# Reshaping a nanobody's loops against a Hyphomicrobiales toxin

The target is a toxin from Hyphomicrobiales, possibly a single domain of it: MLVNITGDSLSLHGFEWDELKRSVNVQKHGIDFTDAIRVFEDDRAISVRTYSGSDSVRWVTVGLVDGRLVAVIHAQRNDRTRIISARAARNEEHKVYGPP

The starting binder is a nanobody: QVQLQESGGGLVQPGGSLRLSCAASGSSLSIYDVGWYRQVPGKERELVATILRGGRTLFADSARGRFTISRGNAKNTVYLQMNNLKPEDTAVYYCWSLRQGPNPTETWGQGTQVTVSS

Numbering is sequential along each chain, with no antibody scheme. The nanobody's CDR3 lies across target strands bearing F15, S47, R49, W59 and H74. Its CDR2 reaches the target's D43 loop, I46 and the helical stretch K95 to Y97. All structures and binding effects here are computed, and only experiments could confirm them.

Each mutant is compared with the parent, the best design so far.

## 1. R56M + Q100L + G101L

In the binder, R56 hydrogen-bonds to the target backbone from K95 to Y97, Q100 hydrogen-bonds to target S47, and G101 grazes target F40, S47 and H74. Predicted binding is sharply reduced, with no reliable pose. Lost hydrogen bonds or crowding at 101 could each be responsible.

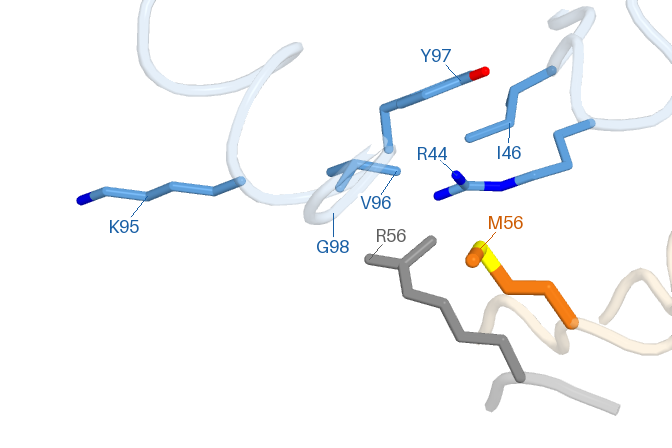
R56M near target R44 and K95 to Y97, with the old side chain gray, the new one orange and target residues blue. Throughout, dashed lines are the polar contacts of just the one model drawn; some don't hold up in repeat predictions, and the text doesn't count them.

## 2. L52F + G101S + E106Q

L52 rests on target I46, G101 sits close to the strands, and E106 forms a salt bridge with target R49. The mutant comes out far behind in the prediction and cannot be placed confidently. Glutamine gives up the salt bridge, a plausible cost, though the swaps are confounded.

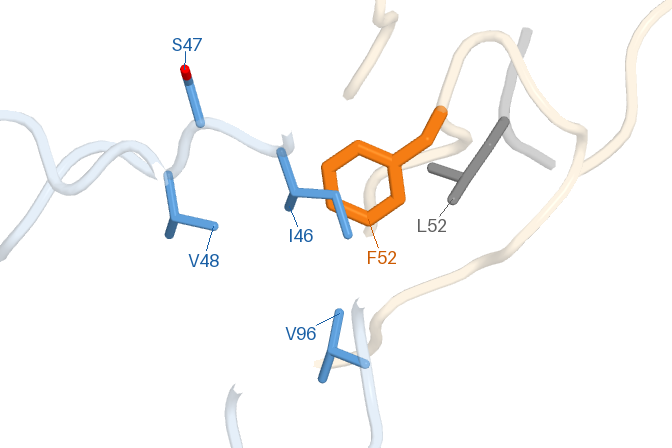
L52F beside target I46, V48 and V96.

## 3. R56V + N103D + E106R

Here R56 loses the side chain that reaches the target helix, N103 changes beside target Q76, and E106 reverses its charge. Predicted affinity is much lower, and the pose is uncertain. Repulsion between the new arginine and target R49 is one suspect.

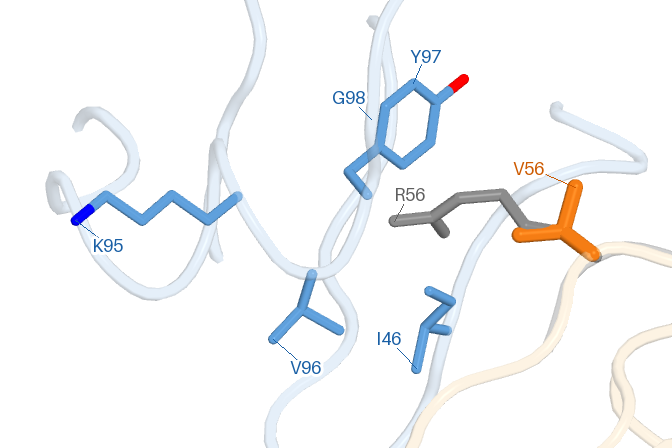
R56V overlaid on the parent's pose, near target K95 to Y97.

## 4. Q100T

Q100 lies against target I46 and S47, hydrogen-bonding to the serine's side chain and backbone. With threonine, predicted binding is improved, and this becomes the parent. T100 simply packs against S47, so the contacts do not explain the gain. A shorter side chain may fit more comfortably against the strand.

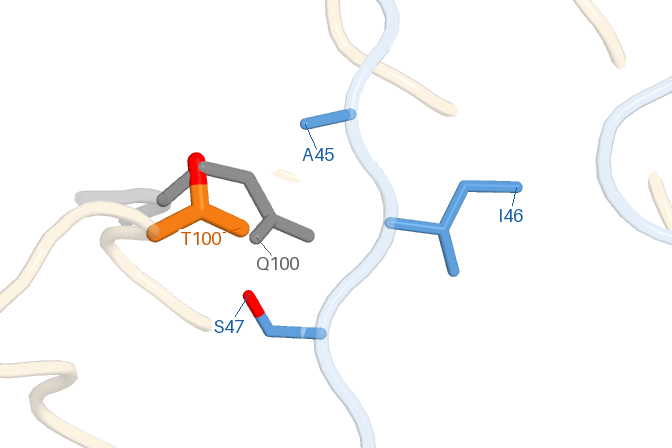
Q100T beside target A45, I46 and S47.

## 5. R56Y

R56 now hydrogen-bonds to the backbone of target V96 and Y97, while sitting near the like charge of target R44. The modelled interface deteriorates badly, leaving no trustworthy pose. In this loop, those hydrogen bonds may be worth more than relief from the repulsion.

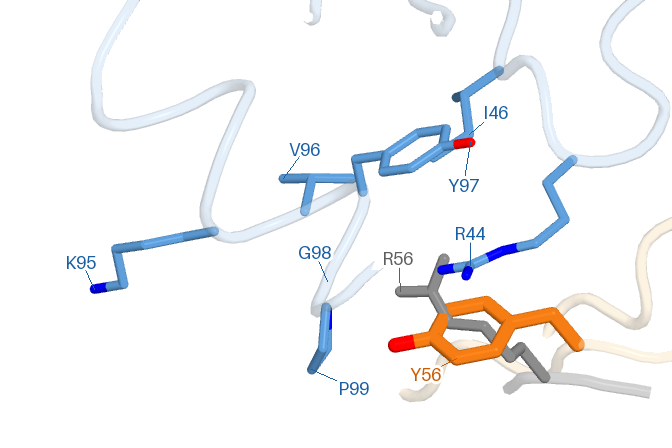
R56Y near target R44, V96 and Y97.

## 6. L98V + T100K + P102K

L98 covers target S47 and W59, and T100 touches S47. P102 nestles against target F15, F40 and T81, with backbone hydrogen bonds to H74 and T81. This mutant is predicted to bind far more weakly, without a settled pose. Lysine seems a poor match for the aromatic patch around 102, but no swap is isolated.

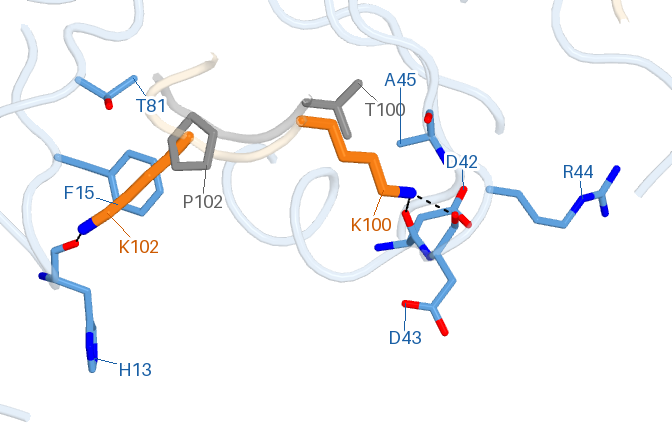
P102K and T100K near target F15, D43 and T81.

## 7. R56Y + P104R

The tyrosine swap at 56 is paired with replacing P104, which lies against target W59 and H74. Predicted binding drops steeply, and no convincing complex emerges. R56Y does that alone, so we learn little about position 104.

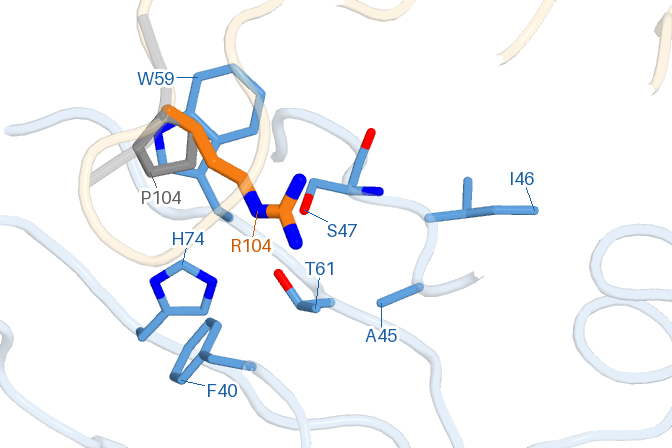
P104R overlaid on the parent's pose, near target W59 and H74.

## 8. E106I

E106 pairs with target R49 and leans on W59. Isoleucine comes out far behind in the prediction, with no dependable pose. It could offer the tryptophan a nonpolar surface but cannot answer the arginine's charge, so this single swap suggests the salt bridge matters.

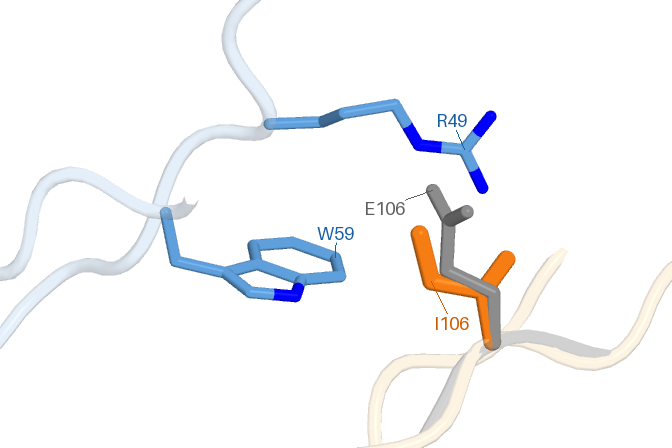
E106I overlaid on the parent's pose, beside target R49 and W59.

## 9. L98Y + N103H + E106D

L98 and E106 both contact target W59, while N103 touches target Q76. Predicted affinity is far lower, and the placement is unreliable. Aspartate keeps the charge but may fall short of target R49. Either new ring could also be at fault.

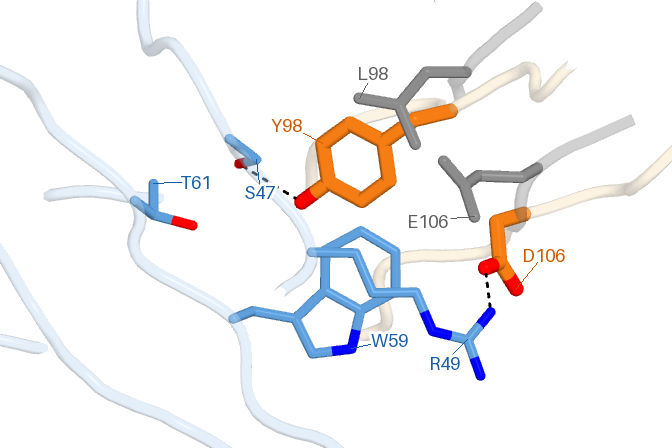
L98Y and E106D near target S47, R49 and W59.

## 10. L52I

This swap moves the branch point of the side chain resting on target I46. Predicted binding is reduced. I52 still touches I46, and R56 gains a hydrogen bond to the target's R44 backbone. However, R53 loses its bond to the target's A45 backbone, and T100 leaves target S47. Branching nearer the main chain may nudge the binder out of position.

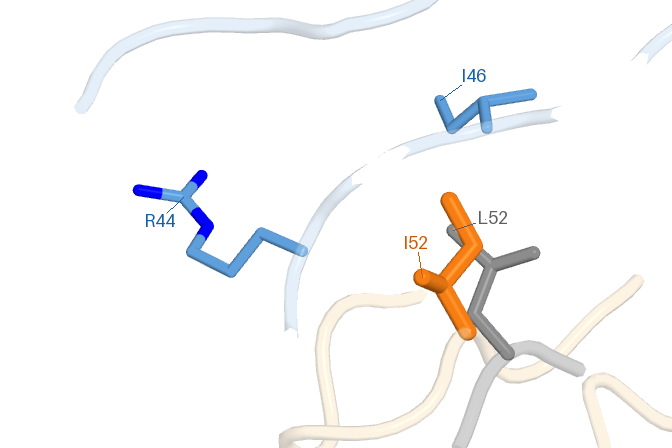
L52I beside target R44 and I46.

## 11. L52Y + R56L + P102I

These swaps alter L52 on target I46, R56 at the target helix, and P102 against target F15 and F40. The modelled interface deteriorates severely, with no credible pose. Isoleucine is nonpolar but lacks proline's backbone constraint, one of several possible causes.

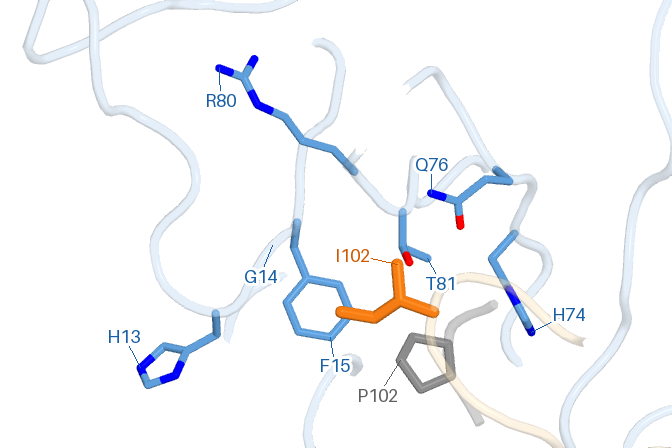
P102I overlaid on the parent's pose, near target F15, H74 and T81.

## 12. G54S + R56Y

G54 makes no steady target contact, while R56 bonds to the backbone of target V96 and Y97. The pair comes out ahead in the prediction and becomes the parent. Y56 packs against V96, with no charge to repel target R44, and S54 has no lasting contact either. Since R56Y alone fares so poorly, the serine makes the difference, perhaps by restricting CDR2 to a shape that accommodates tyrosine.

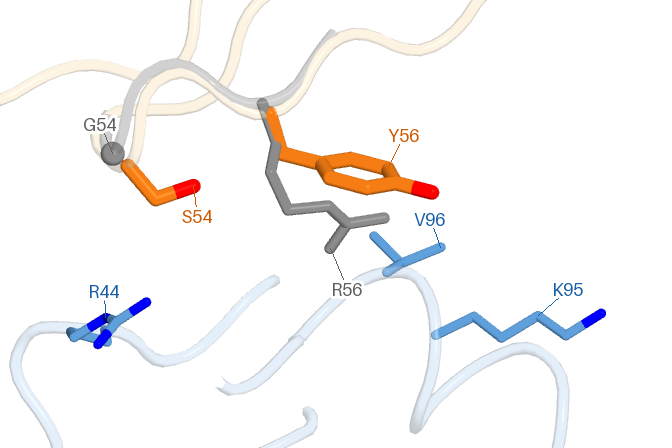
R56Y and G54S, with the old binder overlaid on the new pose, near target R44, K95 and V96.

## 13. R53H + T100D + P102L

R53 hydrogen-bonds to the backbone of target D43 and A45, T100 touches target S47, and P102 occupies the aromatic patch. Predicted affinity falls a long way, and the pose is unresolved. Histidine's shorter reach, a partly buried aspartate or the missing proline could each contribute.

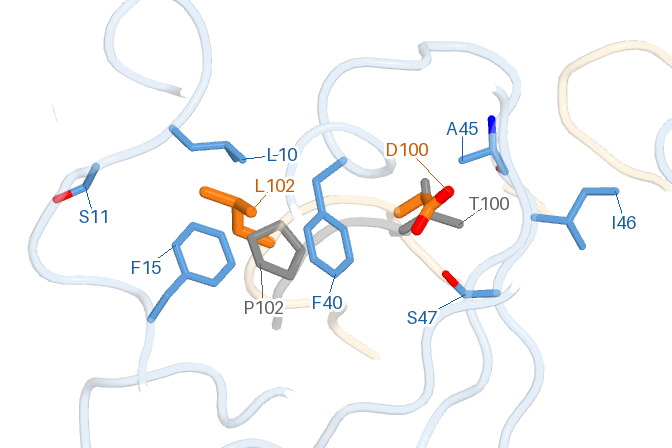
P102L and T100D overlaid on the parent's pose, near target F15, F40 and S47.

## 14. Y56L + G101D + P102F

Y56 rests on target V96. G101 skims target F40, S47, T61 and H74, next to P102 on its patch. The mutant is predicted to bind much more weakly and has no secure pose. The CDR3 tip may lack room for these larger residues, although Y56L cannot be excluded.

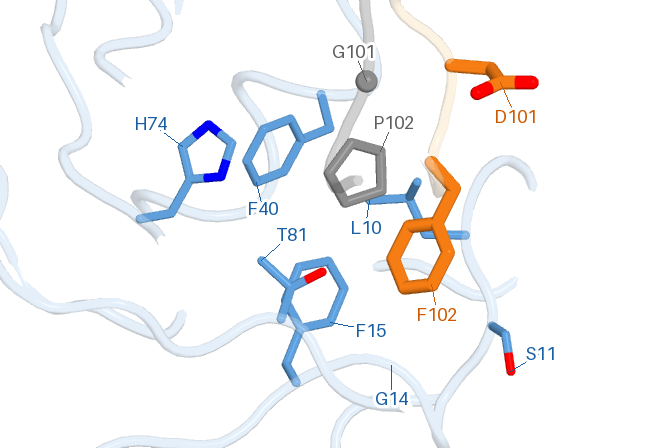
P102F and G101D overlaid on the parent's pose, near target F15, F40 and H74.

## 15. L52F

Phenylalanine replaces the leucine on target I46, this time alone. Predicted binding is reduced. F52 trades I46 for target V48 and V96. Meanwhile, S54 gains a hydrogen bond to the V96 backbone, and Y56 packs against and hydrogen-bonds to target E92. These additions do not explain the decline, though losing I46 might.

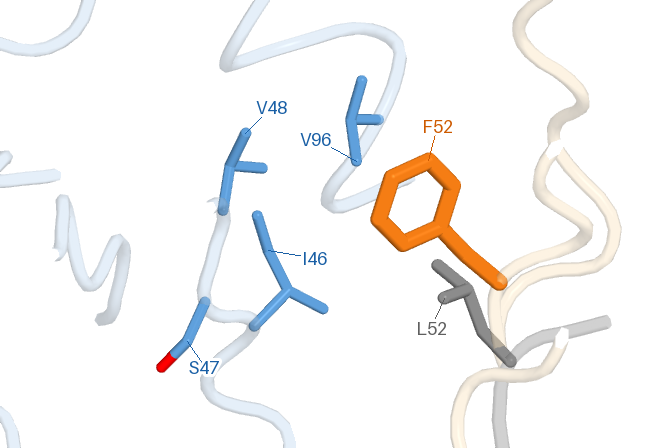
L52F among target I46, V48 and V96.

## 16. L52F + T57K + T100S

L52 contacts target I46, T57 has no steady target partner, and T100 touches target S47. The modelled interface improves, and all three swaps are kept. F52 now spans target I46, V48 and V96, while S100 packs on I46 and S47 and hydrogen-bonds to the S47 backbone. The S54 and Y56 contacts from mutant 15 return, and K57 makes no steady contact. The smaller serine may let both loops settle together, but its effect cannot be separated from that of T57K.

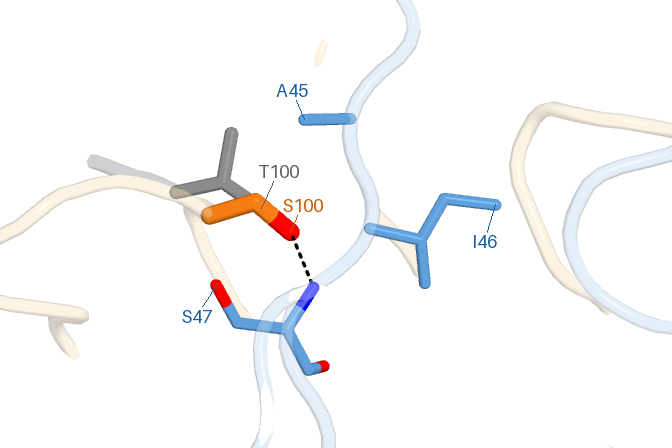
T100S beside target A45, I46 and S47.

## What this target wants

The best design is mutant 16, carrying L52F + G54S + R56Y + T57K + Q100S relative to the start: QVQLQESGGGLVQPGGSLRLSCAASGSSLSIYDVGWYRQVPGKERELVATIFRSGYKLFADSARGRFTISRGNAKNTVYLQMNNLKPEDTAVYYCWSLRSGPNPTETWGQGTQVTVSS

Its modelled interface is confident, and its predicted binding is greatly improved over the starting nanobody's.

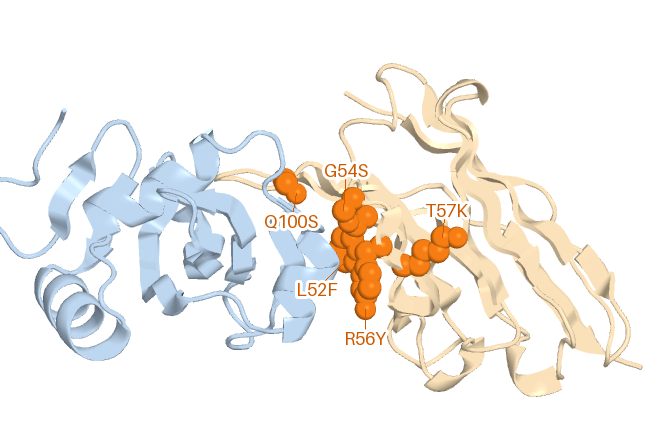
The final complex, with the target pale blue, the binder pale orange and side chains that differ from the start as orange spheres.

In CDR3, the predictions favor a small polar residue at 100 against target S47, and glutamate at 106 to pair with target R49. They also favor keeping G101 close to the strands, P102 against target F15 and F40, and L98 and P104 on target W59. Those four are changed only in combinations, so their individual importance is less certain.

In CDR2, the preferred arrangement has R53 bonding to the target's D43 and A45 backbone, F52 covering the nonpolar I46, V48 and V96, and Y56 reaching target E92. These aromatics depend on their company: Y56 comes out ahead only with S54, and F52 only with K57 and S100 added.

The predictions argue against removing the charge at 106, putting isoleucine at 52, or introducing either aromatic alone. Bulky or charged swaps from 100 to 102 also look risky, since every mutant carrying one is predicted to bind far more weakly.